A helical minibinder against a PilZ domain

The target is a PilZ domain-containing protein from an unclassified Candidatus Omnitrophota bacterium.

Target sequence: MEERRKFVRLDTRLQMQCTVLPTGTTKATVSKDIGGGGICLFSDKPLTAGTRVQVAMKLPDKEQPVNFVGEVVGCDQYEVIGKAERQHSIEAGVRFVEISPQDRDAVMQYVILQMKSPGP

The site has two parts: a loop near the target's N-terminus, including R5 to V8, and a helix running through P101 to K116. The binder, a 66-residue minibinder, faces them mainly with its second helix.

Starting binder: MTLAEKAEKILETMMKIQDKKLEKLEEYAKKGKISQQTVDLAQVMFEKKDYKFEQFIEELKKEEAQ

Folding the sequences together gives this model.
């Protein structure tokens, strides 16, 4: 098999600002998971695969946010239980397209540090 | 063979060695000798090493393109 190994993903809720390109509409959201190749984020609307996004993601131990351009690779929509009206949770997978080496290293380092400190 | 092409082959060899190490670590996790978190940590550390080596290869390609 000549396939590349998938990146490890850390299930974590990191705050971020997401701007759908080229419209420039910016929304606050949170991650579902992160890894060395990209992230999964929650969205209020379905995003078409191929959509470009500009993301500023806050890491707890870093003063400046991580910034990248990503591409939506897919979207999953889930129904939210417990309301009289139907509500949906939307998860969008985003791969890194443009990210500085320093910021990509910061993401990988954060994943490593969180895995080394699994409690409480 | 260019220096960049040699470095790409070294990276491929590194990744094959990493895969074999991860296979052995997965066997230990199945036996309960280590946690799955330990295996995942090793994989993330390999991913970071690979990324740094890829950056090195890209610099070699830039120099060779002149």
């Amino acid at each position: 098999m000549e396939e590349r190994r998938k990146f490890v993903r850390l299930d974590t809720r990191l705050q971020m600002q997401c701007t759908v390109l080229p419209t420039g509409t910016t929304k606050a959201t949170v991650s579902k998971d992160i890894g060395g190749g990209g992230i999964c984020l929650f969205s209020d609307k379905p995003l078409t695969a191929g959509t470009r996004v500009q993301v500023a993601m806050k890491l707890p131990d870093k003063e400046q946010p991580v910034n990248f351009v990503g591409e939506v690779v897919g979207c999953d929509q889930y129904e939210v239980i417990g309301k009289a009206e139907r509500q949906h949770s939307i998860e969008a997978g985003v791969r890194f397209v443009e990210i500085s080496p320093q910021d990509r290293d910061a993401v990988m380092q954060y994943v490593i540090l969180q895995m080394k400190s699994p409690g409480p | 063979m260019t220096l960049a092409e040699k470095a790409e082959k070294i990276l491929e060899t590194m990744m094959k060695i990493q895969d074999k190490k991860l296979e052995k670590l997965e066997e230990y996790a199945k036996k309960g000798k280590i946690s799955q978190q330990t295996v995942d940590l090793a994989q993330v550390m390999f991913e970071k090493k690979d990324y740094k080596f890829e950056q090195f290869i890209e610099e070699l390609k830039k120099e060779e393109a002149q």

All structures and changes in binding described here are computed, and none has been confirmed by measurement. Each candidate carries one or two swaps in the binder and is compared with the reference, the best design up to that point.

1. E54D, in helix 2, is predicted to be deleterious. In the reference, E54 forms a salt bridge with target R4, whereas the candidate cannot be placed reliably on the target. Aspartate keeps the charge but is one carbon shorter, so it may lack the reach.

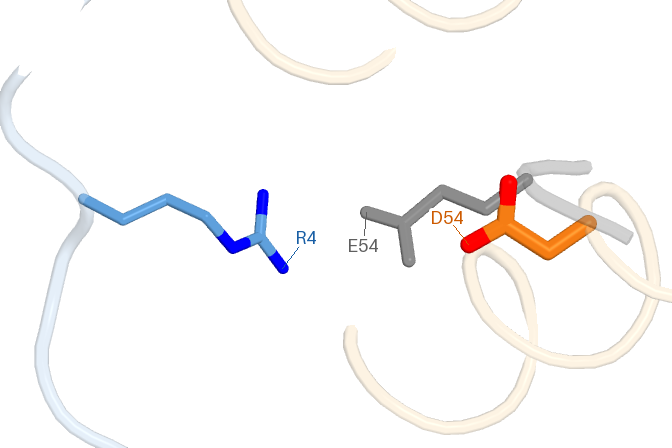
E54D near target R4, with the old side chain in gray, the new one in orange and the target in blue. Only one of the repeated predictions is pictured each time, with dashes for its possible hydrogen bonds; a bond that most other predictions lack is treated as absent in the text.

2. With K48Y, in helix 2, the modelled interface improves. The lysine forms a salt bridge with target D105, hydrogen-bonds to Q109 and rests on M108. Tyrosine hydrogen-bonds to both D105 and Q109 and lies against these residues, M108 and I112. A ring with a polar tip seems to suit this partly polar, partly greasy face of the target helix. The candidate becomes the reference.

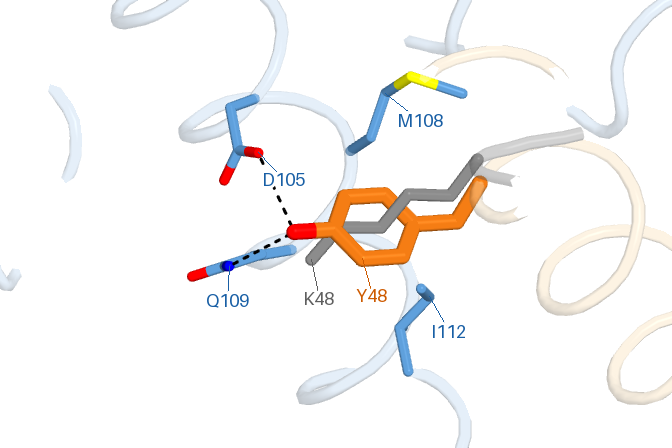
K48Y with target D105, M108, Q109 and I112.

3. D40H, in helix 2, is expected to hurt considerably. The aspartate lies against target V8, while histidine leans on M115 instead. Binder L22 and Y51 also lose their packing on target R5 and P101, although new polar contacts form with R5. The larger ring may shift how the binder sits.

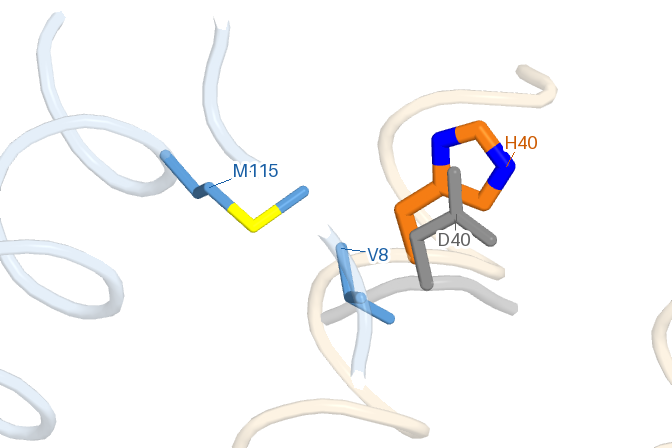
D40H with target V8 and M115.

4. For L22F, in helix 1, predicted binding is sharply reduced. Leucine rests against target R5, but phenylalanine finds no lasting contact, and binder Y51 loses its packing on target P101. The rigid ring apparently cannot take the leucine's place.

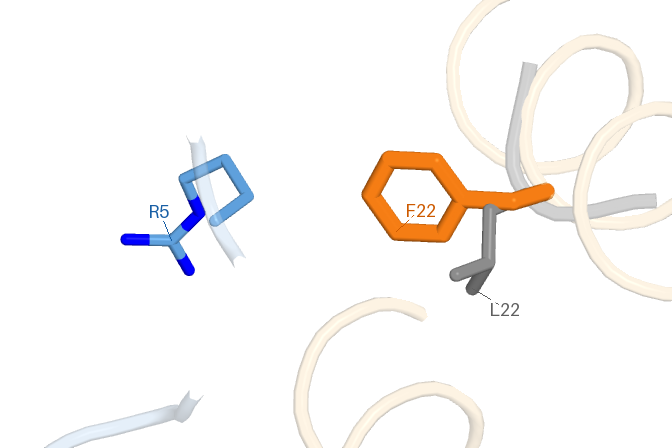
L22F beside target R5.

5. D19M, also in helix 1, is predicted to be deleterious. The aspartate holds target R5 through a salt bridge and a backbone hydrogen bond. Uncharged methionine only grazes R5, and binder M15 comes away from target R4. Losing the charge pair is the likely cost.

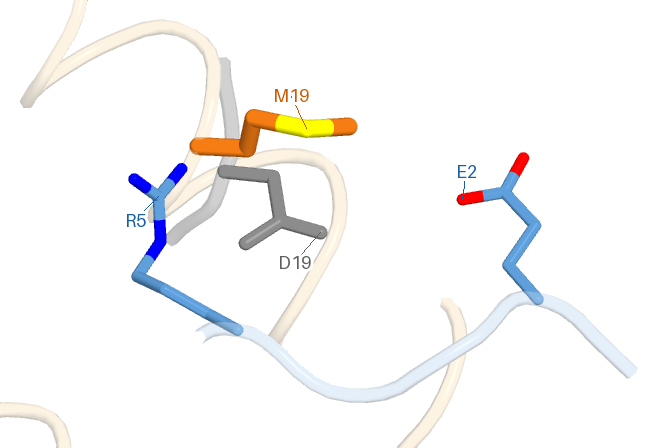
D19M with target E2 and R5.

6. With E47L, in helix 2, the modelled interface deteriorates severely. The glutamate lies against target F7 and hydrogen-bonds to the backbone of V8. Leucine has no polar group to make that bond, which may be why no dependable complex emerges.

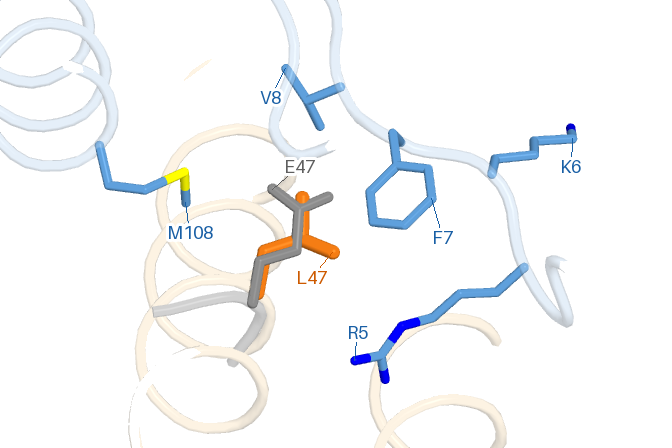
E47L with target R5 to V8 and M108.

7. Together, L22M in helix 1 and E47K in helix 2 are expected to hurt badly. They replace the residues that meet target R5, F7 and V8, and the binder's position becomes uncertain. Lysine brings a positive charge to an already basic loop, but its effect cannot be separated from the methionine's.

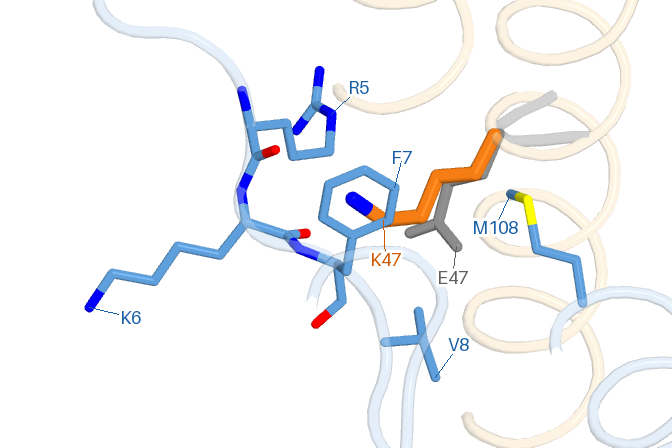
E47K, laid onto the reference's pose, with target R5 to V8 and M108.

8. Pairing L22V in helix 1 with K52I in helix 2 greatly reduces predicted binding. Valine shortens the side chain that rests on target R5, and isoleucine cannot keep the salt bridge from binder K52 to target D105. No reliable arrangement is found, and either swap could be responsible.

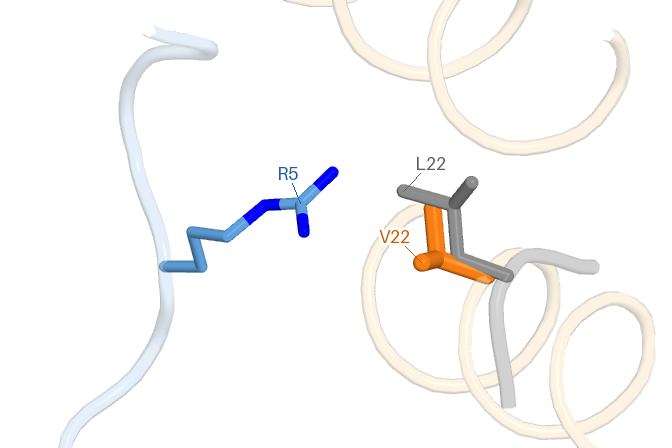
L22V beside target R5.

9. D19N in helix 1 with E47I in helix 2 is predicted to be strongly deleterious. The pair removes two carboxylates facing the target loop, one paired with R5 and the other at the V8 backbone. The model settles on no clear binding mode, leaving each swap's share unknown.

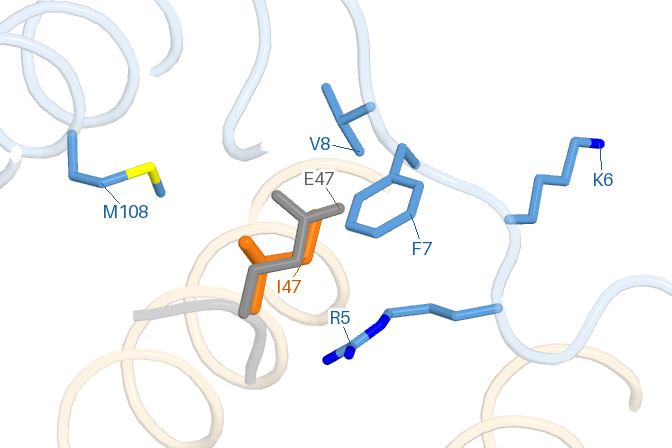
E47I with target R5 to V8 and M108.

10. E47A leaves the modelled interface much poorer. Alanine still touches target F7, but the hydrogen bond to the V8 backbone is gone. New salt bridges from binder E8 and D50 to target R4 and R5 do not compensate. Since a small side chain fares as badly as leucine, the missing polar group is a likelier cause than crowding.

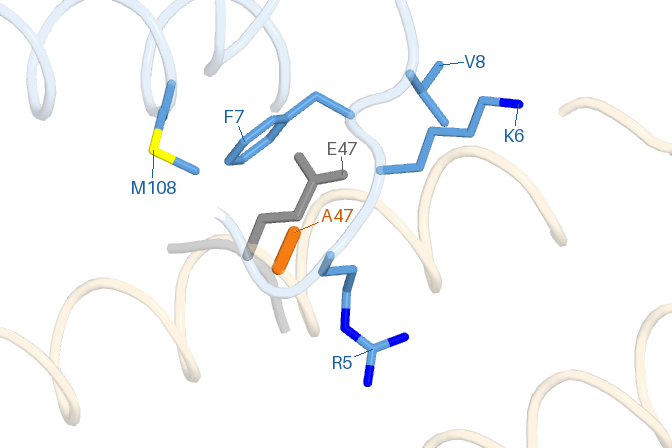
E47A with target R5 to V8 and M108.

11. Q43L, in helix 2, is expected to hurt a great deal. Both side chains pack against target R5 and V8, but only glutamine hydrogen-bonds to the backbone of K6. Binder M45 also loses touch with target I112. As at position 47, packing alone seems a poor substitute for a bond to the loop's main chain.

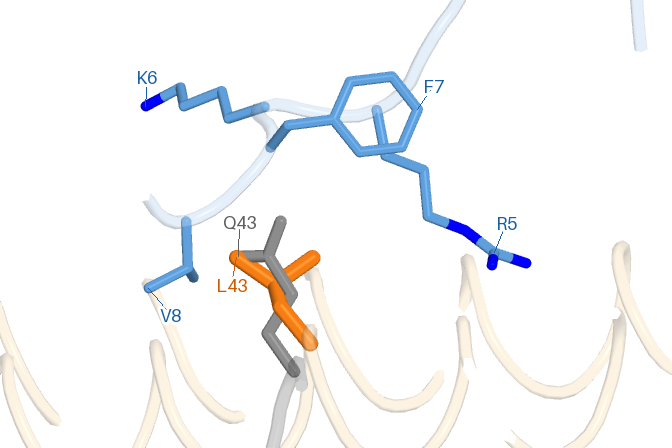
Q43L with target R5 to V8.

12. With Q18E in helix 1 and V44A in helix 2, predicted binding is improved. Q18 has no stable partner, whereas E18 forms a salt bridge with target R5. V44 sits against target V8, V111, I112 and M115, which alanine merely brushes, and binder D40 and L41 now pack on M115. The gain could come from the charge pair, from a closer seating of helix 2, or both. Both swaps enter the reference.

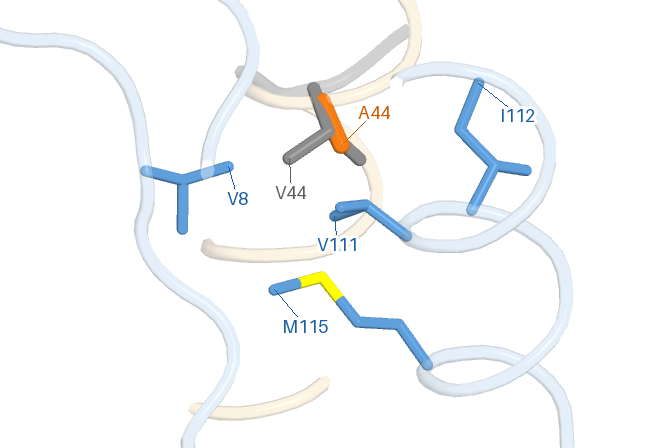
V44A with target V8, V111, I112 and M115.

13. Y51F, in helix 2, is predicted to be beneficial. The tyrosine hydrogen-bonds to the backbone of target P101 and lies over R104, D105 and M108. Phenylalanine gives up that bond, keeps the packing and extends it to P101. Without the hydroxyl, the ring may settle more snugly against the proline. This candidate is the new reference.

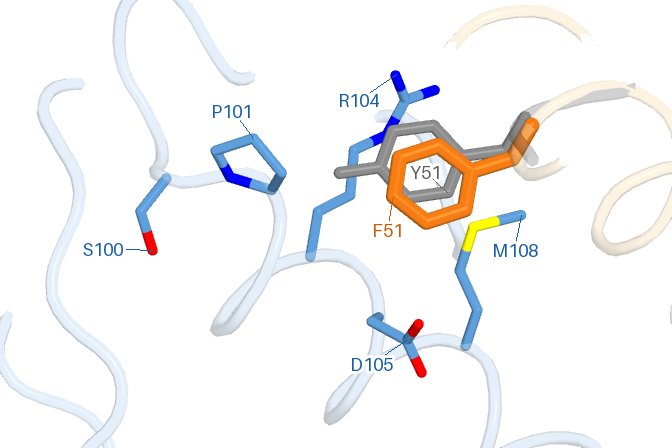
Y51F with target S100, P101, R104, D105 and M108.

14. With A44W, the modelled interface deteriorates sharply. Where alanine lightly touches the target's hydrophobic patch, tryptophan presses on M108 and I112 and hydrogen-bonds to the M108 backbone. However, binder Y48 loses its contact with target I112, and binder L41 its contact with target K116. The bulky indole probably props the helices apart.

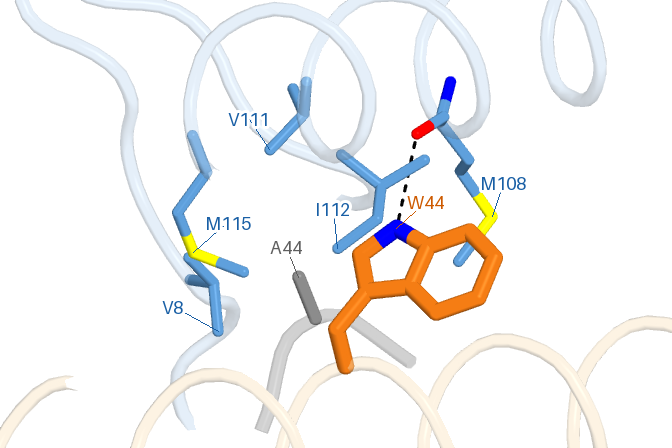
A44W with target V8, M108, V111, I112 and M115.

15. E47I, this time alone, greatly reduces predicted binding. Isoleucine packs on target R5 and F7 but loses the glutamate's packing and backbone hydrogen bond at V8. Binder Q43 also leaves target V8, and binder D40 leaves target M115. This fits the inference that glutamate fixes the loop's position against helix 2.

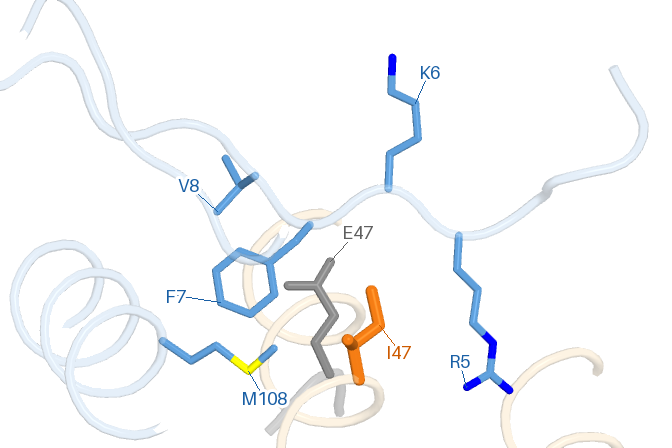
E47I with target R5 to V8 and M108.

16. Q55R, in helix 2, is predicted to be neutral. Glutamine only skims target P101 and D105, while arginine rests on P101 without forming a salt bridge to D105. Extra contact at this edge seems to count for little, and the reference is kept.

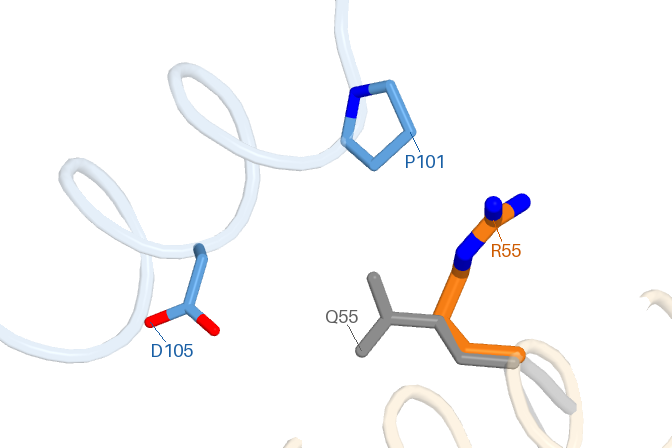
Q55R with target P101 and D105.

17. For D40N, predicted binding is essentially unchanged. Asparagine lies against target V8 and M115 just as aspartate does. Set beside the histidine candidate, this suggests that size and shape matter more here than charge. The reference retains D40.

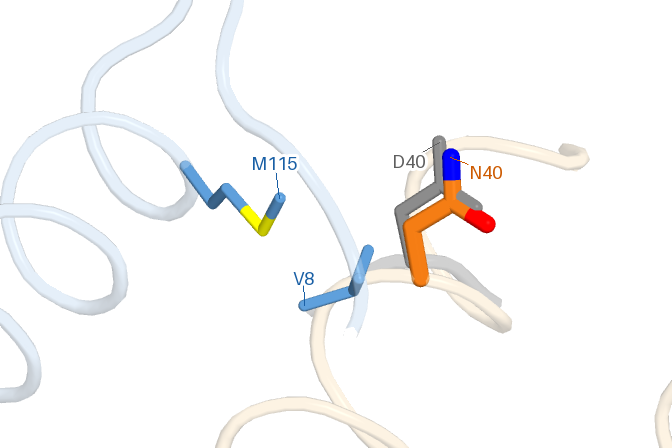
D40N with target V8 and M115.

The best design overall is candidate 13, which carries Q18E, V44A, K48Y and Y51F. Its predicted binding is much better than that of the starting binder, and its interface is modelled with confidence.

Final binder: MTLAEKAEKILETMMKIEDKKLEKLEEYAKKGKISQQTVDLAQAMFEYKDFKFEQFIEELKKEEAQ

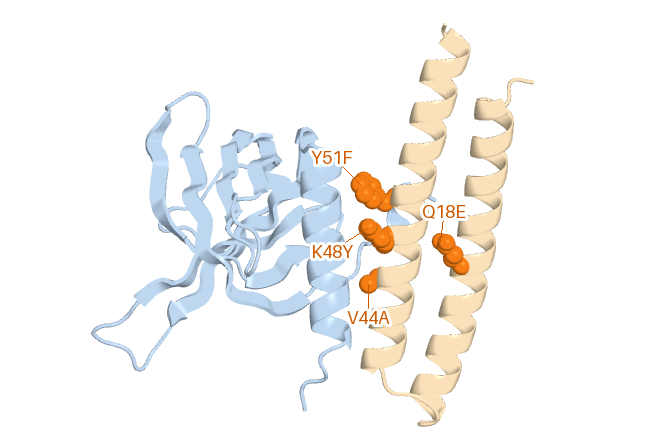
The final complex, with the target in pale blue, the binder in pale orange and the side chains that differ from the start as orange spheres.

The predictions favor a binder whose second helix meets the target loop with hydrogen bonds and the target helix with aromatic rings. On the loop side, they favor glutamine at binder position 43 and glutamate at 47, bonded to the backbones of target K6 and V8. On the helix side, they favor tyrosine at 48, spanning target D105 to I112, and phenylalanine at 51, covering target P101 to M108, with binder K52 paired to target D105.

Between these regions, compact side chains fare best: alanine at binder position 44, though it was tested only alongside Q18E, and aspartate or asparagine at 40. Nearby, binder L41 and Q37 engage target M115. Helix 1 is less prominent in the final interface, but the comparisons support keeping D19 and L22, and possibly E18, for target R5. Position 55 accepts glutamine or arginine.

The predictions disfavor nonpolar replacements at binder positions 19, 43 and 47, bulky rings at 22, 40 and 44, and shortening the glutamate at 54.